# Shaping a minibinder against a Flavobacterium immunity protein

The binder covered an exposed strand edge on its target, an immunity 22 family protein from Flavobacterium, along with an aromatic patch and the nearby C-terminal tail. No experiments were used: all structures and binding effects were computed.

Target sequence (possibly one domain): MGKYDGPYFETDNNVVSIWLAKTEYKKIPEDYWVENYEGEDDEAWNQFSNDFGFGSYNTDLVESFYDNTNFSKISTNNLLKFLSFSKSFIDAAKEKAEKLLIKESSYAYLIYNFEYDPLTTGITENNLFTFLGAFKFDKNSDSVEYFFNV

Starting binder, 64 residues: MTERQREVVEAVEAFQREMAEDEGIGVSFQLTFDDDSRLTRYLAKIIGPSSAIKIVDEFMEELM

Structure prediction before any mutation:
């Protein structure tokens, strides 16, 4: 397996890339997020990054939100409002969701300081996720609605 | 809150502290209990690697 040579989407700009699940959360394979190191050192990838046409990314900058029940889908507004810094991006993200006709999802997957570009990869969705968009955020902002810390 | 619910909440809070201190992973939950005070549903928010989802789910399922 050769070295991955791009594209790269990490950025120092405050941009968050958001994907929304198309299926129930439990239909995502358990090993979907397992990192594969079969290639060169320092170039880990998982099935998610492979599906969307990019290599390694900083998994410490990921935020995930889900409902543990198999049948629950949460309106996109209710899913997005609990995310960190959502006050700064919620309006743009909701507008994009409306344009994409995404009314609800079971799982939101966010990568901060990452500007995914489907024009570069040619990939906007797979069978599990749709890329919602890349949005500017303000790290000094807060969530739209408080999510209990238990 | 019933005594059983309190025990679950305390266990979740301890897990949350351990994940933050030992792994650097932020976890937050909203919990739903039935009339017998059994945990039947949760919303989870995780800041950190998505491989943590399995760890989180395994812990939470033992409480259910």
């Amino acid at each position: 397996m050769g070295k991955y040579d791009g594209p790269y989407f990490e950025t120092d700009n405050n941009v968050v890339s958001i994907w929304l699940a198309k299926t129930e959360y439990k239909k995502i394979p358990e090993d979907y997020w397992v990192e594969n190191y079969e290639g060169e050192d320092d170039e880990a990838w998982n099935q998610f990054s492979n599906d969307f046409g990019f290599g390694s990314y900083n998994t410490d900058l990921v935020e995930s939100f889900y409902d543990n029940t198999n049948f629950s889908k949460i309106s996109t507004n209710n899913l997005l409002k609990f995310l960190s810094f959502s006050k700064s991006f919620i309006d743009a993200a909701k507008e994009k969701a409306e344009k994409l006709l995404i009314k609800e999802s079971s799982y939101a997957y966010l990568i901060y300081n990452f500007e995914y570009d489907p024009l570069t990869t040619g990939i906007t969705e797979n069978n599990l996720f749709t890329f919602l968009g890349a949005f500017k955020f303000d790290k000094n902002s807060d969530s739209v609605e408080y999510f209990f810390n238990v | 809150m019933t005594e059983r619910q309190r025990e679950v909440v305390e266990a979740v809070e301890a897990f949350q502290r351990e994940m933050a201190e030992d792994e650097g992973i932020g976890v937050s939950f909203q919990l739903t209990f039935d009339d017998d005070s059994r945990l039947t549903r949760y919303l989870a928010k995780i800041i950190g690697p998505s491989s943590a989802i399995k760890i989180v789910d395994e812990f939470m399922e033992e409480l259910m």

The binder's second strand paired, backbone to backbone, with target residues 62 to 68. Its second helix lay against target Y25, W33, Y66 and Y107, while its first helix and first strand met the tail around target F147 and N149. Each round changed the running best, initially this starting design.

## Round 1

Per the model, E13->R/K54->P probably boosted affinity for the target. In the binder's first helix, E13 had lacked a steady contact, whereas arginine packed against target V150, plausibly through its long aliphatic stem. Position 54, in the second helix, only grazed target E30 with either residue. Binder Q16 lost its hydrogen bond to target N149, and binder K45 its salt bridge to target E63. Both changes were kept, though neither could be credited alone.

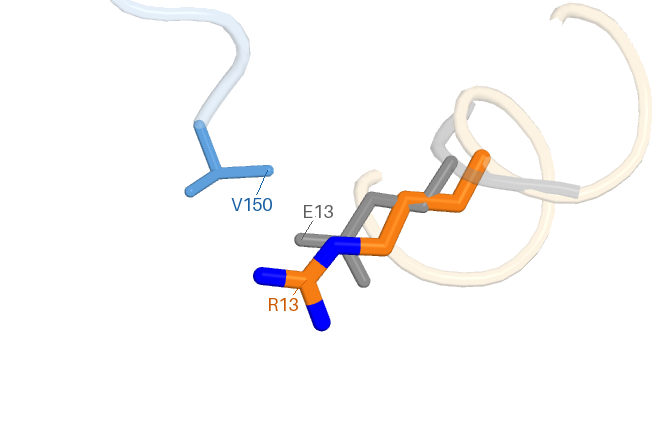
E13->R beside target V150, with the old side chain gray, the new one orange and target residues blue. Only one of the repeated predictions is pictured each time, with dashes for its possible hydrogen bonds; the text follows the consensus of the predictions, so the two can differ.

## Round 2

The R13->L/S50->Y variant's affinity was estimated to be far lower than that of the running best. No reliable binding pose emerged. Binder R13 had touched target V150, and S50, in the second helix, had nestled against target W33 and Y109. A tyrosine ring may have been too large for that space.

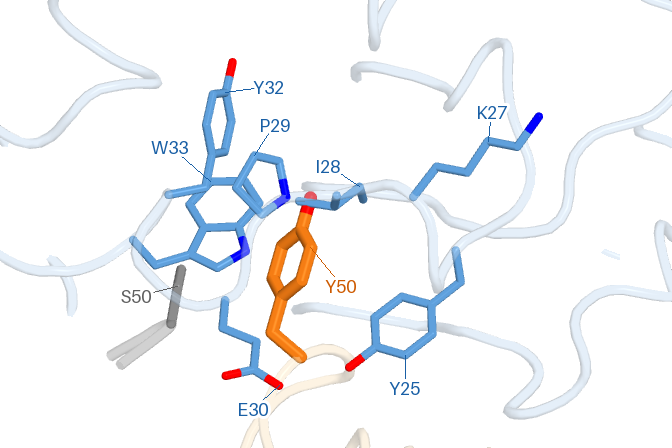
S50->Y overlaid on the earlier pose, near target Y25, E30, Y32 and W33.

## Round 3

With F29->L/E62->A, the predicted interaction was essentially undisturbed. Position 29, in the first strand, merely brushed the target's tail as either residue, and binder position 62 had no lasting contact before or after. Binder L43 picked up target F82, but the running best stayed unchanged.

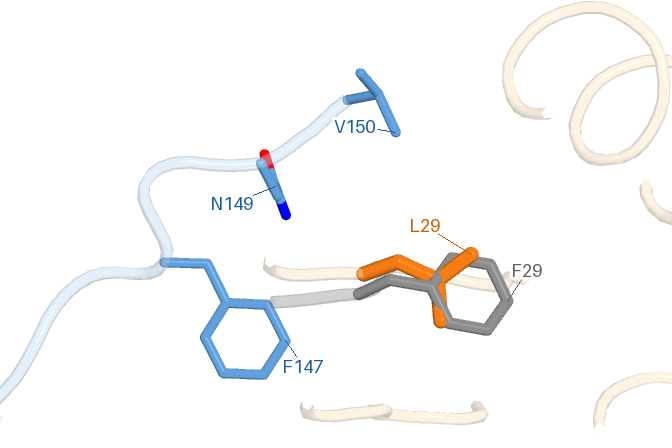
F29->L beside target F147, N149 and V150.

## Round 4

After F29->L/I53->V, the binder was predicted to bind more tightly. This time the backbone of binder L29 hydrogen-bonded to target N149 and V150, and binder Q16, S28 and Q30 gained tail contacts too. In the second helix, valine kept isoleucine's packing on target Y25, Y66 and Y107 but let go of W33.

Since F29->L had brought no gain in round 3, the smaller valine may have helped the binder settle, although it was never tested alone. Both changes were carried forward.

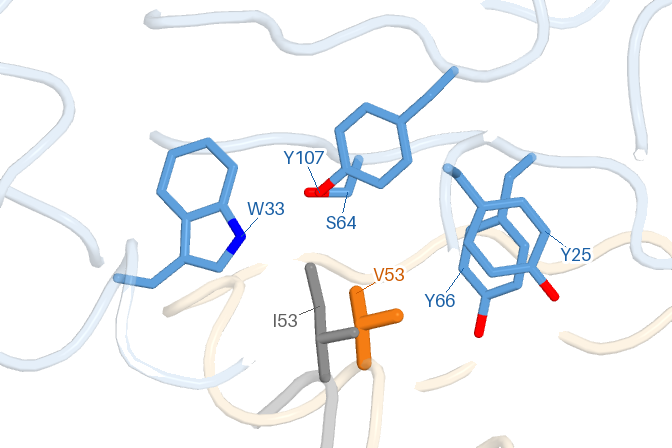
I53->V among target Y25, W33, S64, Y66 and Y107.

## Round 5

For A44->M/E61->M, the prediction was sharply reduced binding. Methionine preserved the strand pairing and packing of binder A44 with target Y66. At position 61, however, a neutral side chain could not replace the salt bridge to target K26. Binder Q16, S28 and L29 also lost contacts with target N149, so the damage may have been distributed.

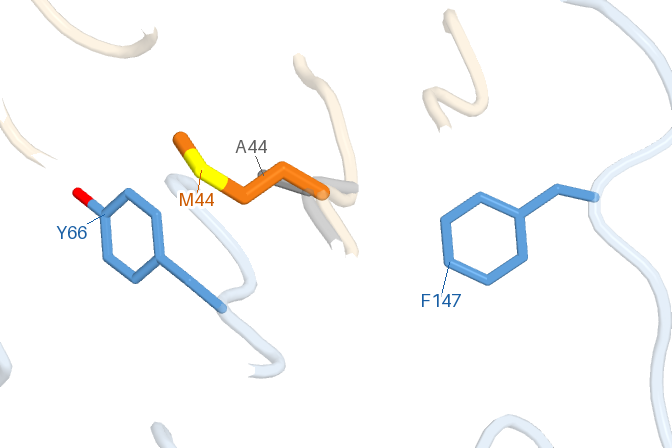
A44->M near target Y66 and F147.

## Round 6

The I46->L/V53->A variant was dropped, being predicted to bind far worse. The model could not place it with confidence. Binder I46 had paired with target S64, and V53 had packed among three target tyrosines. Leucine favors strands less than isoleucine does, and alanine fills less space than valine; either could have mattered.

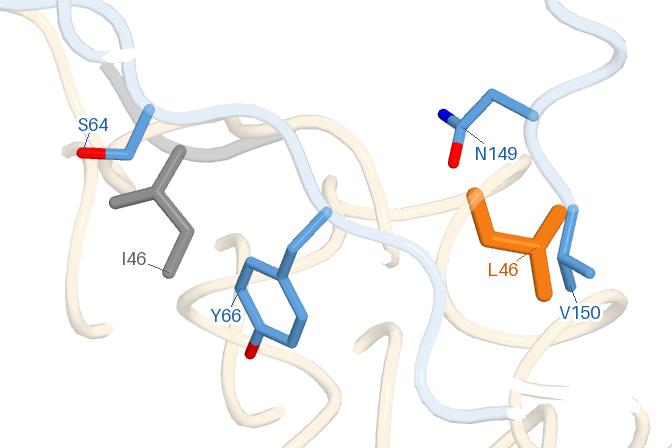
I46->L overlaid on the earlier pose, near target S64 and Y66.

## Round 7

Per the model, L43->F/V53->Y probably lowered affinity greatly. In the pairing strand, phenylalanine retained target F65, D67 and F147 but lost F82. Binder Y53 kept valine's neighbors and added hydrogen bonds to target S64 and Y107, yet several contacts with target N149 vanished. The larger rings may have shifted the binder, trading tail contacts for local ones.

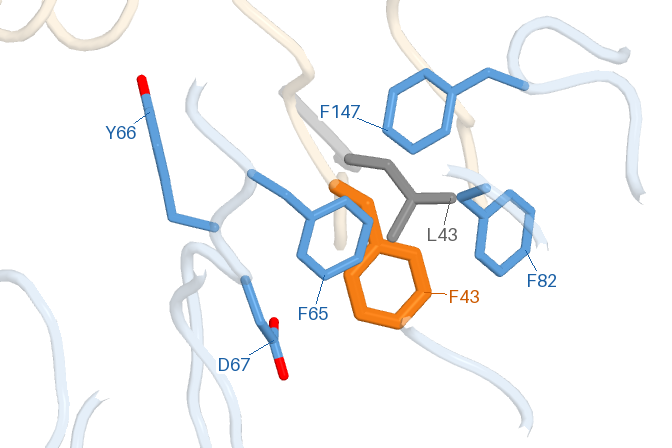
L43->F among target F65, D67, F82 and F147.

## Round 8

The Q16->S/Q30->V/Y42->M variant's affinity was estimated to be far below that of the running best. Its position on the target was unresolved. Binder Q16 had hydrogen-bonded to target N149, Q30 to the backbone of target F148, and Y42 had lain against target N68. Serine is shorter than glutamine and valine's side chain cannot hydrogen-bond, so the hold on the tail may have suffered twice.

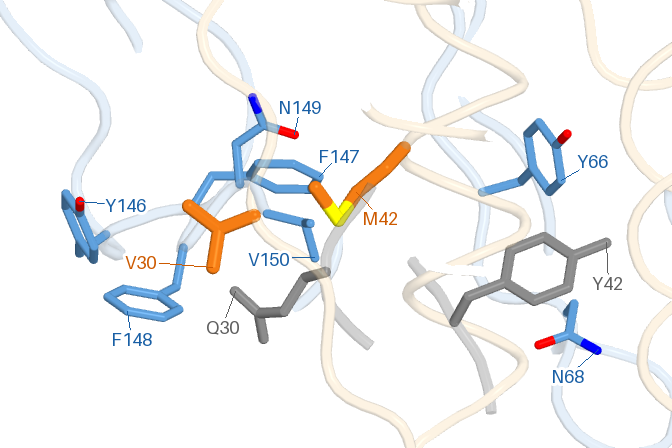
Q30->V and Y42->M overlaid on the earlier pose, near target Y66, N68, F147 and F148.

## Round 9

Due to R13->A/D57->E, the modelled interaction was undermined. Alanine gave up arginine's contact with target V150. In the second helix, binder D57 had hydrogen-bonded to target Y25 and Y66; the longer glutamate kept Y66 but exchanged Y25 for packing on F71. Either loss could have contributed.

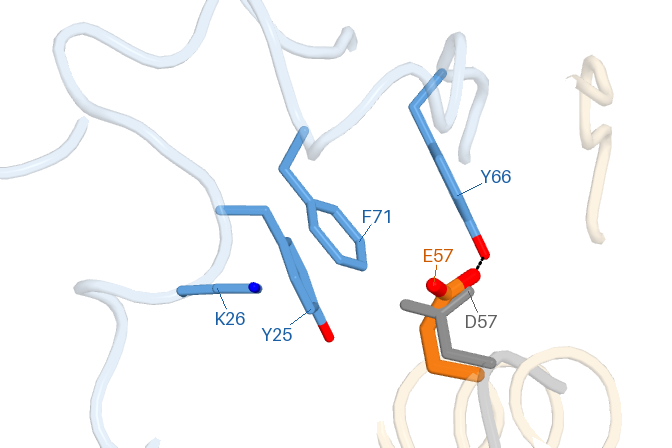
D57->E among target Y25, K26, Y66 and F71.

## Round 10

After L29->W/D57->F, the binder was expected to bind much more loosely. Binder W29 kept a backbone bond to target N149 but lost the one to V150. Binder F57 packed on target K26, Y66 and F71, but its ring could not supply aspartate's hydrogen bonds. Binder Q16 and S28 also released target N149, and new contacts elsewhere apparently did not compensate.

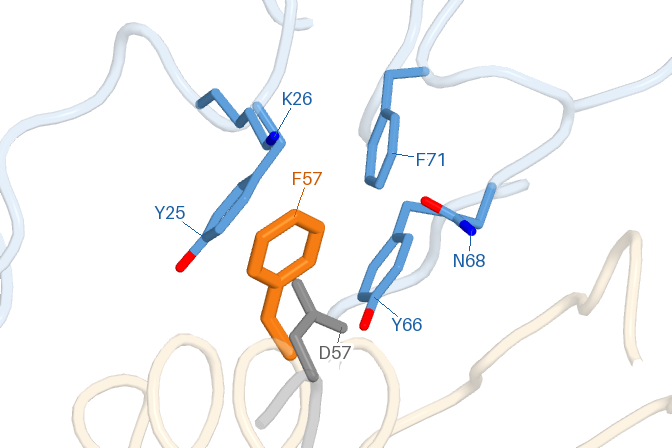
D57->F among target Y25, K26, Y66 and F71.

## Round 11

For G26->D/T40->V/S50->G, the predicted call was enhanced binding. Strand positions 26 and 40 had no persistent target contact before or after. Binder S50 had packed on target W33 and hydrogen-bonded to S64 and Y107, whereas glycine hardly met them. The contacts did not explain the gain; relief of crowding or a steadier binder fold were possibilities. All three changes joined the running best.

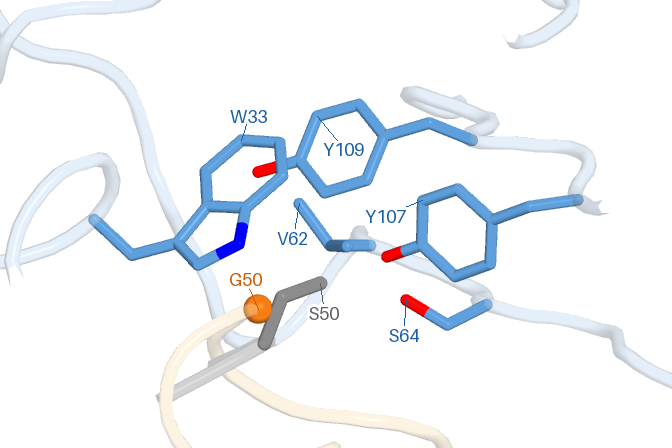
S50->G near target W33, S64, Y107 and Y109.

## Round 12

The V12->L/R41->L variant was set aside, with far weaker predicted binding. No trustworthy pose was found. Binder V12 had packed on target V150, while R41, early in the pairing strand, had formed a salt bridge with target D67. Leucine removed that charge, a plausible cost, though added bulk at 12 could also have counted.

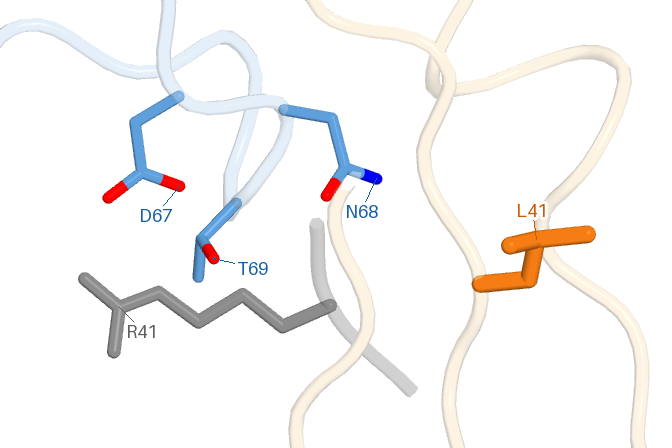
R41->L overlaid on the earlier pose, near target D67, N68 and T69.

## Round 13

Per the model, A44->T/G48->S/V53->A probably cut affinity severely. Threonine retained alanine's contacts with target Y66. In the loop after the pairing strand, serine lost glycine's backbone bond to target V62, perhaps because glycine adopts angles that other residues resist. Binder A53 reached only target Y66, leaving Y25 and Y107 behind.

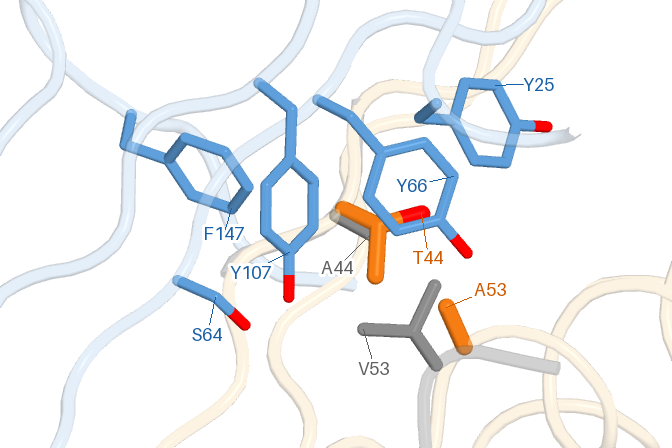
A44->T and V53->A near target Y25, Y66 and Y107.

## Round 14

The A44->L/I46->R/P49->F variant's estimated affinity was much lower than that of the running best. It could not be positioned reliably. Binder A44 and I46 had paired with target Y66 and S64, and loop residue P49 had rested on target T59. Three larger side chains, one charged, may have disrupted this closely fitted stretch.

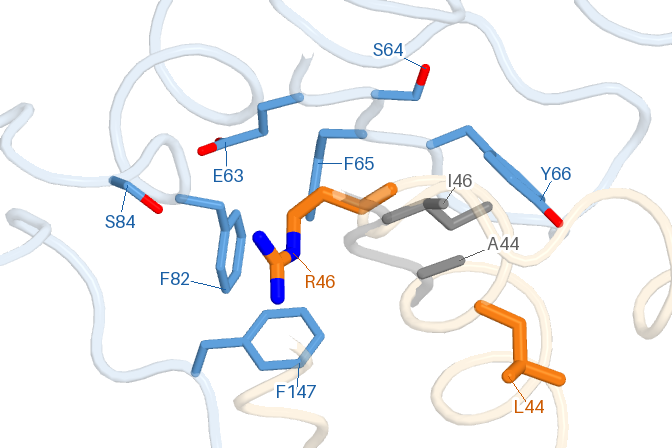
I46->R and A44->L overlaid on the earlier pose, near target S64, F65 and Y66.

## Round 15

Due to Q30->I/P54->K/E58->D, the predicted interaction was badly undermined. The binding arrangement became uncertain. Isoleucine lacked the amide with which binder Q30 could bond to the backbone of target F148, echoing round 8. Binder P54 had packed on target E30, while E58 had no regular partner. No single cause was isolated.

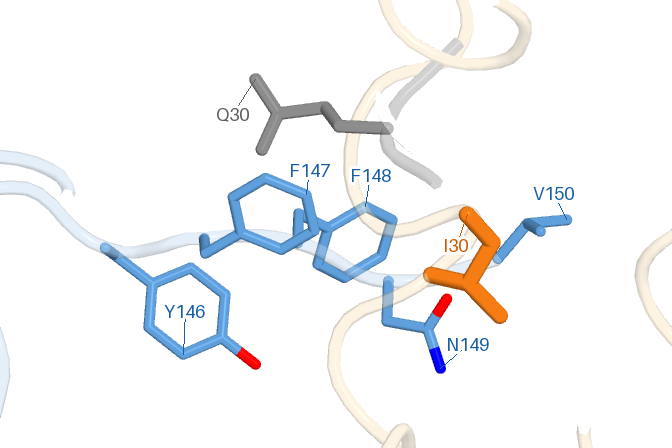
Q30->I overlaid on the earlier pose, near target F147, F148 and N149.

## Round 16

After V9->K/G48->L, the binder was predicted to bind far more weakly. The model offered no dependable pose. Lysine put a charge where binder V9, in the first helix, had made nonpolar contact with target V150. Leucine replaced the glycine that bonded to target V62, possibly straining the loop.

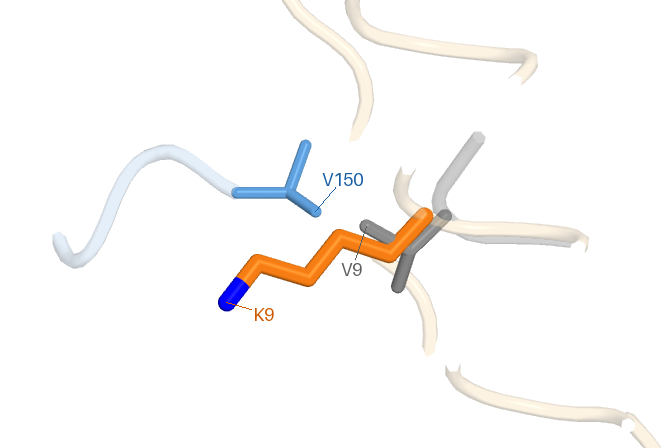
V9->K overlaid on the earlier pose, beside target V150.

## Round 17

For L43->Y/G48->K, the prediction was a steep fall in binding. Again the pose was unsettled. Binder L43 had fitted among target F65, D67, F82 and F147, a largely aromatic site that may not have suited a bigger, hydroxyl-bearing ring. The accompanying loss of the loop glycine prevented a clean verdict.

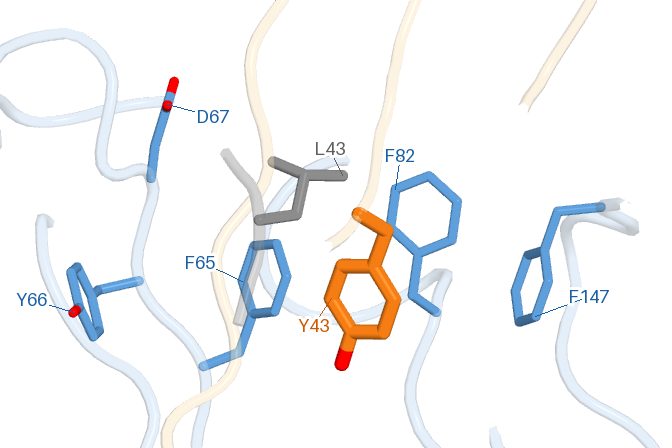
L43->Y near target F65, D67, F82 and F147.

## Round 18

The Q16->H/G48->H variant was discarded, being expected to bind much worse. No convincing complex formed in the model. Histidine might not have reproduced the hydrogen bond from binder Q16 to target N149. Every replacement of binder G48 had now accompanied a large decline, suggesting a need for glycine, though always alongside other changes.

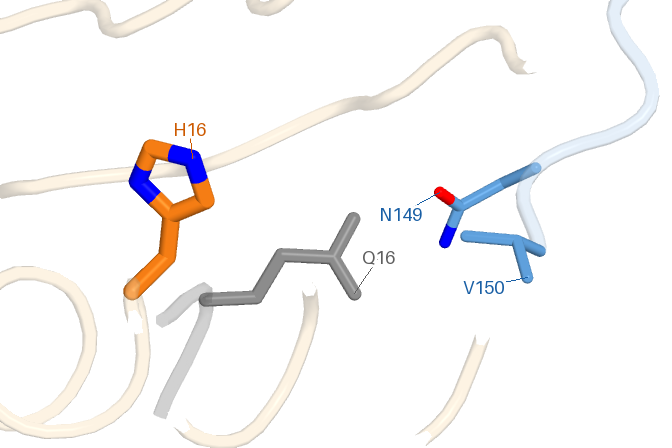
Q16->H overlaid on the earlier pose, beside target N149 and V150.

## Round 19

Per the model, L43->V/D57->E probably lowered affinity. The shorter valine kept target F65, D67 and F147 but no longer reached F82. Binder D57 had by now engaged only target Y25, and glutamate added packing and a hydrogen bond with Y66. As in round 9, glutamate accompanied a decline, but here the lost F82 contact was an equally plausible cause.

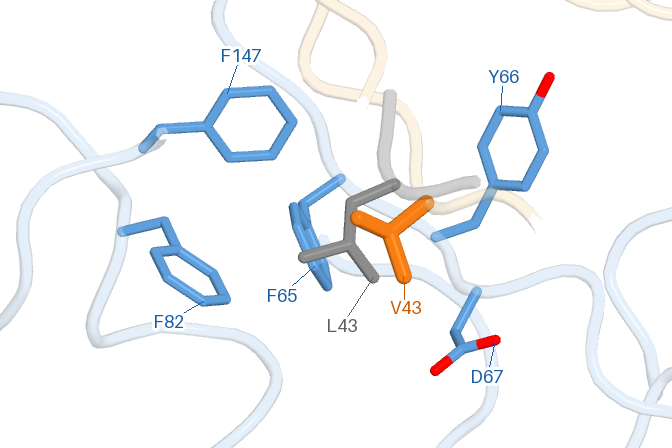
L43->V among target F65, D67, F82 and F147.

## What the target wanted

The best design came from round 11 and carried E13->R/G26->D/F29->L/T40->V/S50->G/I53->V/K54->P. It was predicted to bind far better than the start, with a confidently modelled interface.

Final binder: MTERQREVVEAVRAFQREMAEDEGIDVSLQLTFDDDSRLVRYLAKIIGPGSAVPIVDEFMEELM

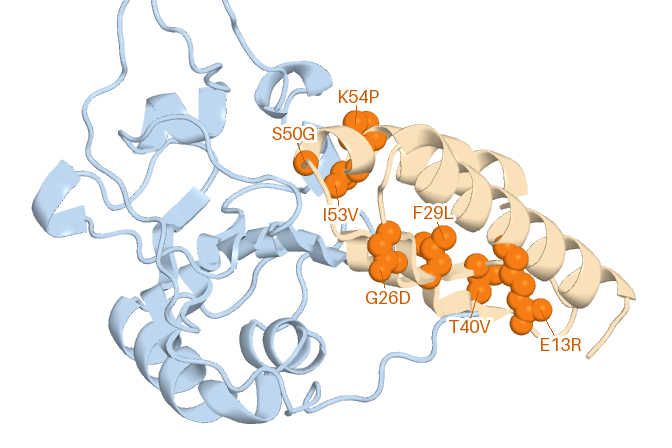
The final complex, with the target pale blue, the binder pale orange and side chains that differ from the start as orange spheres.

Because changes came in groups, individual preferences remained inferences. The predictions favored an intact pairing strand, with binder Y42, A44, I46 and G48 bonded to the backbone of target N68, Y66, S64 and V62. Along it, they favored a positive charge at 41 for target D67, leucine at 43 reaching target F82, a small residue at 44 and glycine at 48.

In the second helix, they favored very little bulk at 50, valine at 53 against the target's tyrosines, aspartate at 57 for target Y25 and an acid at 61 for target K26. At the tail, they favored nonpolar residues at 9 and 12 against target V150, glutamines at 16 and 30 for hydrogen bonds, and leucine at 29 with its backbone engaged.

The designs predicted to do worse marked what to avoid: large rings at 43, 50, 53 or 57, alanine at 53, any side chain at 48, lost salt bridges, and extra local contacts gained at the expense of the target's tail.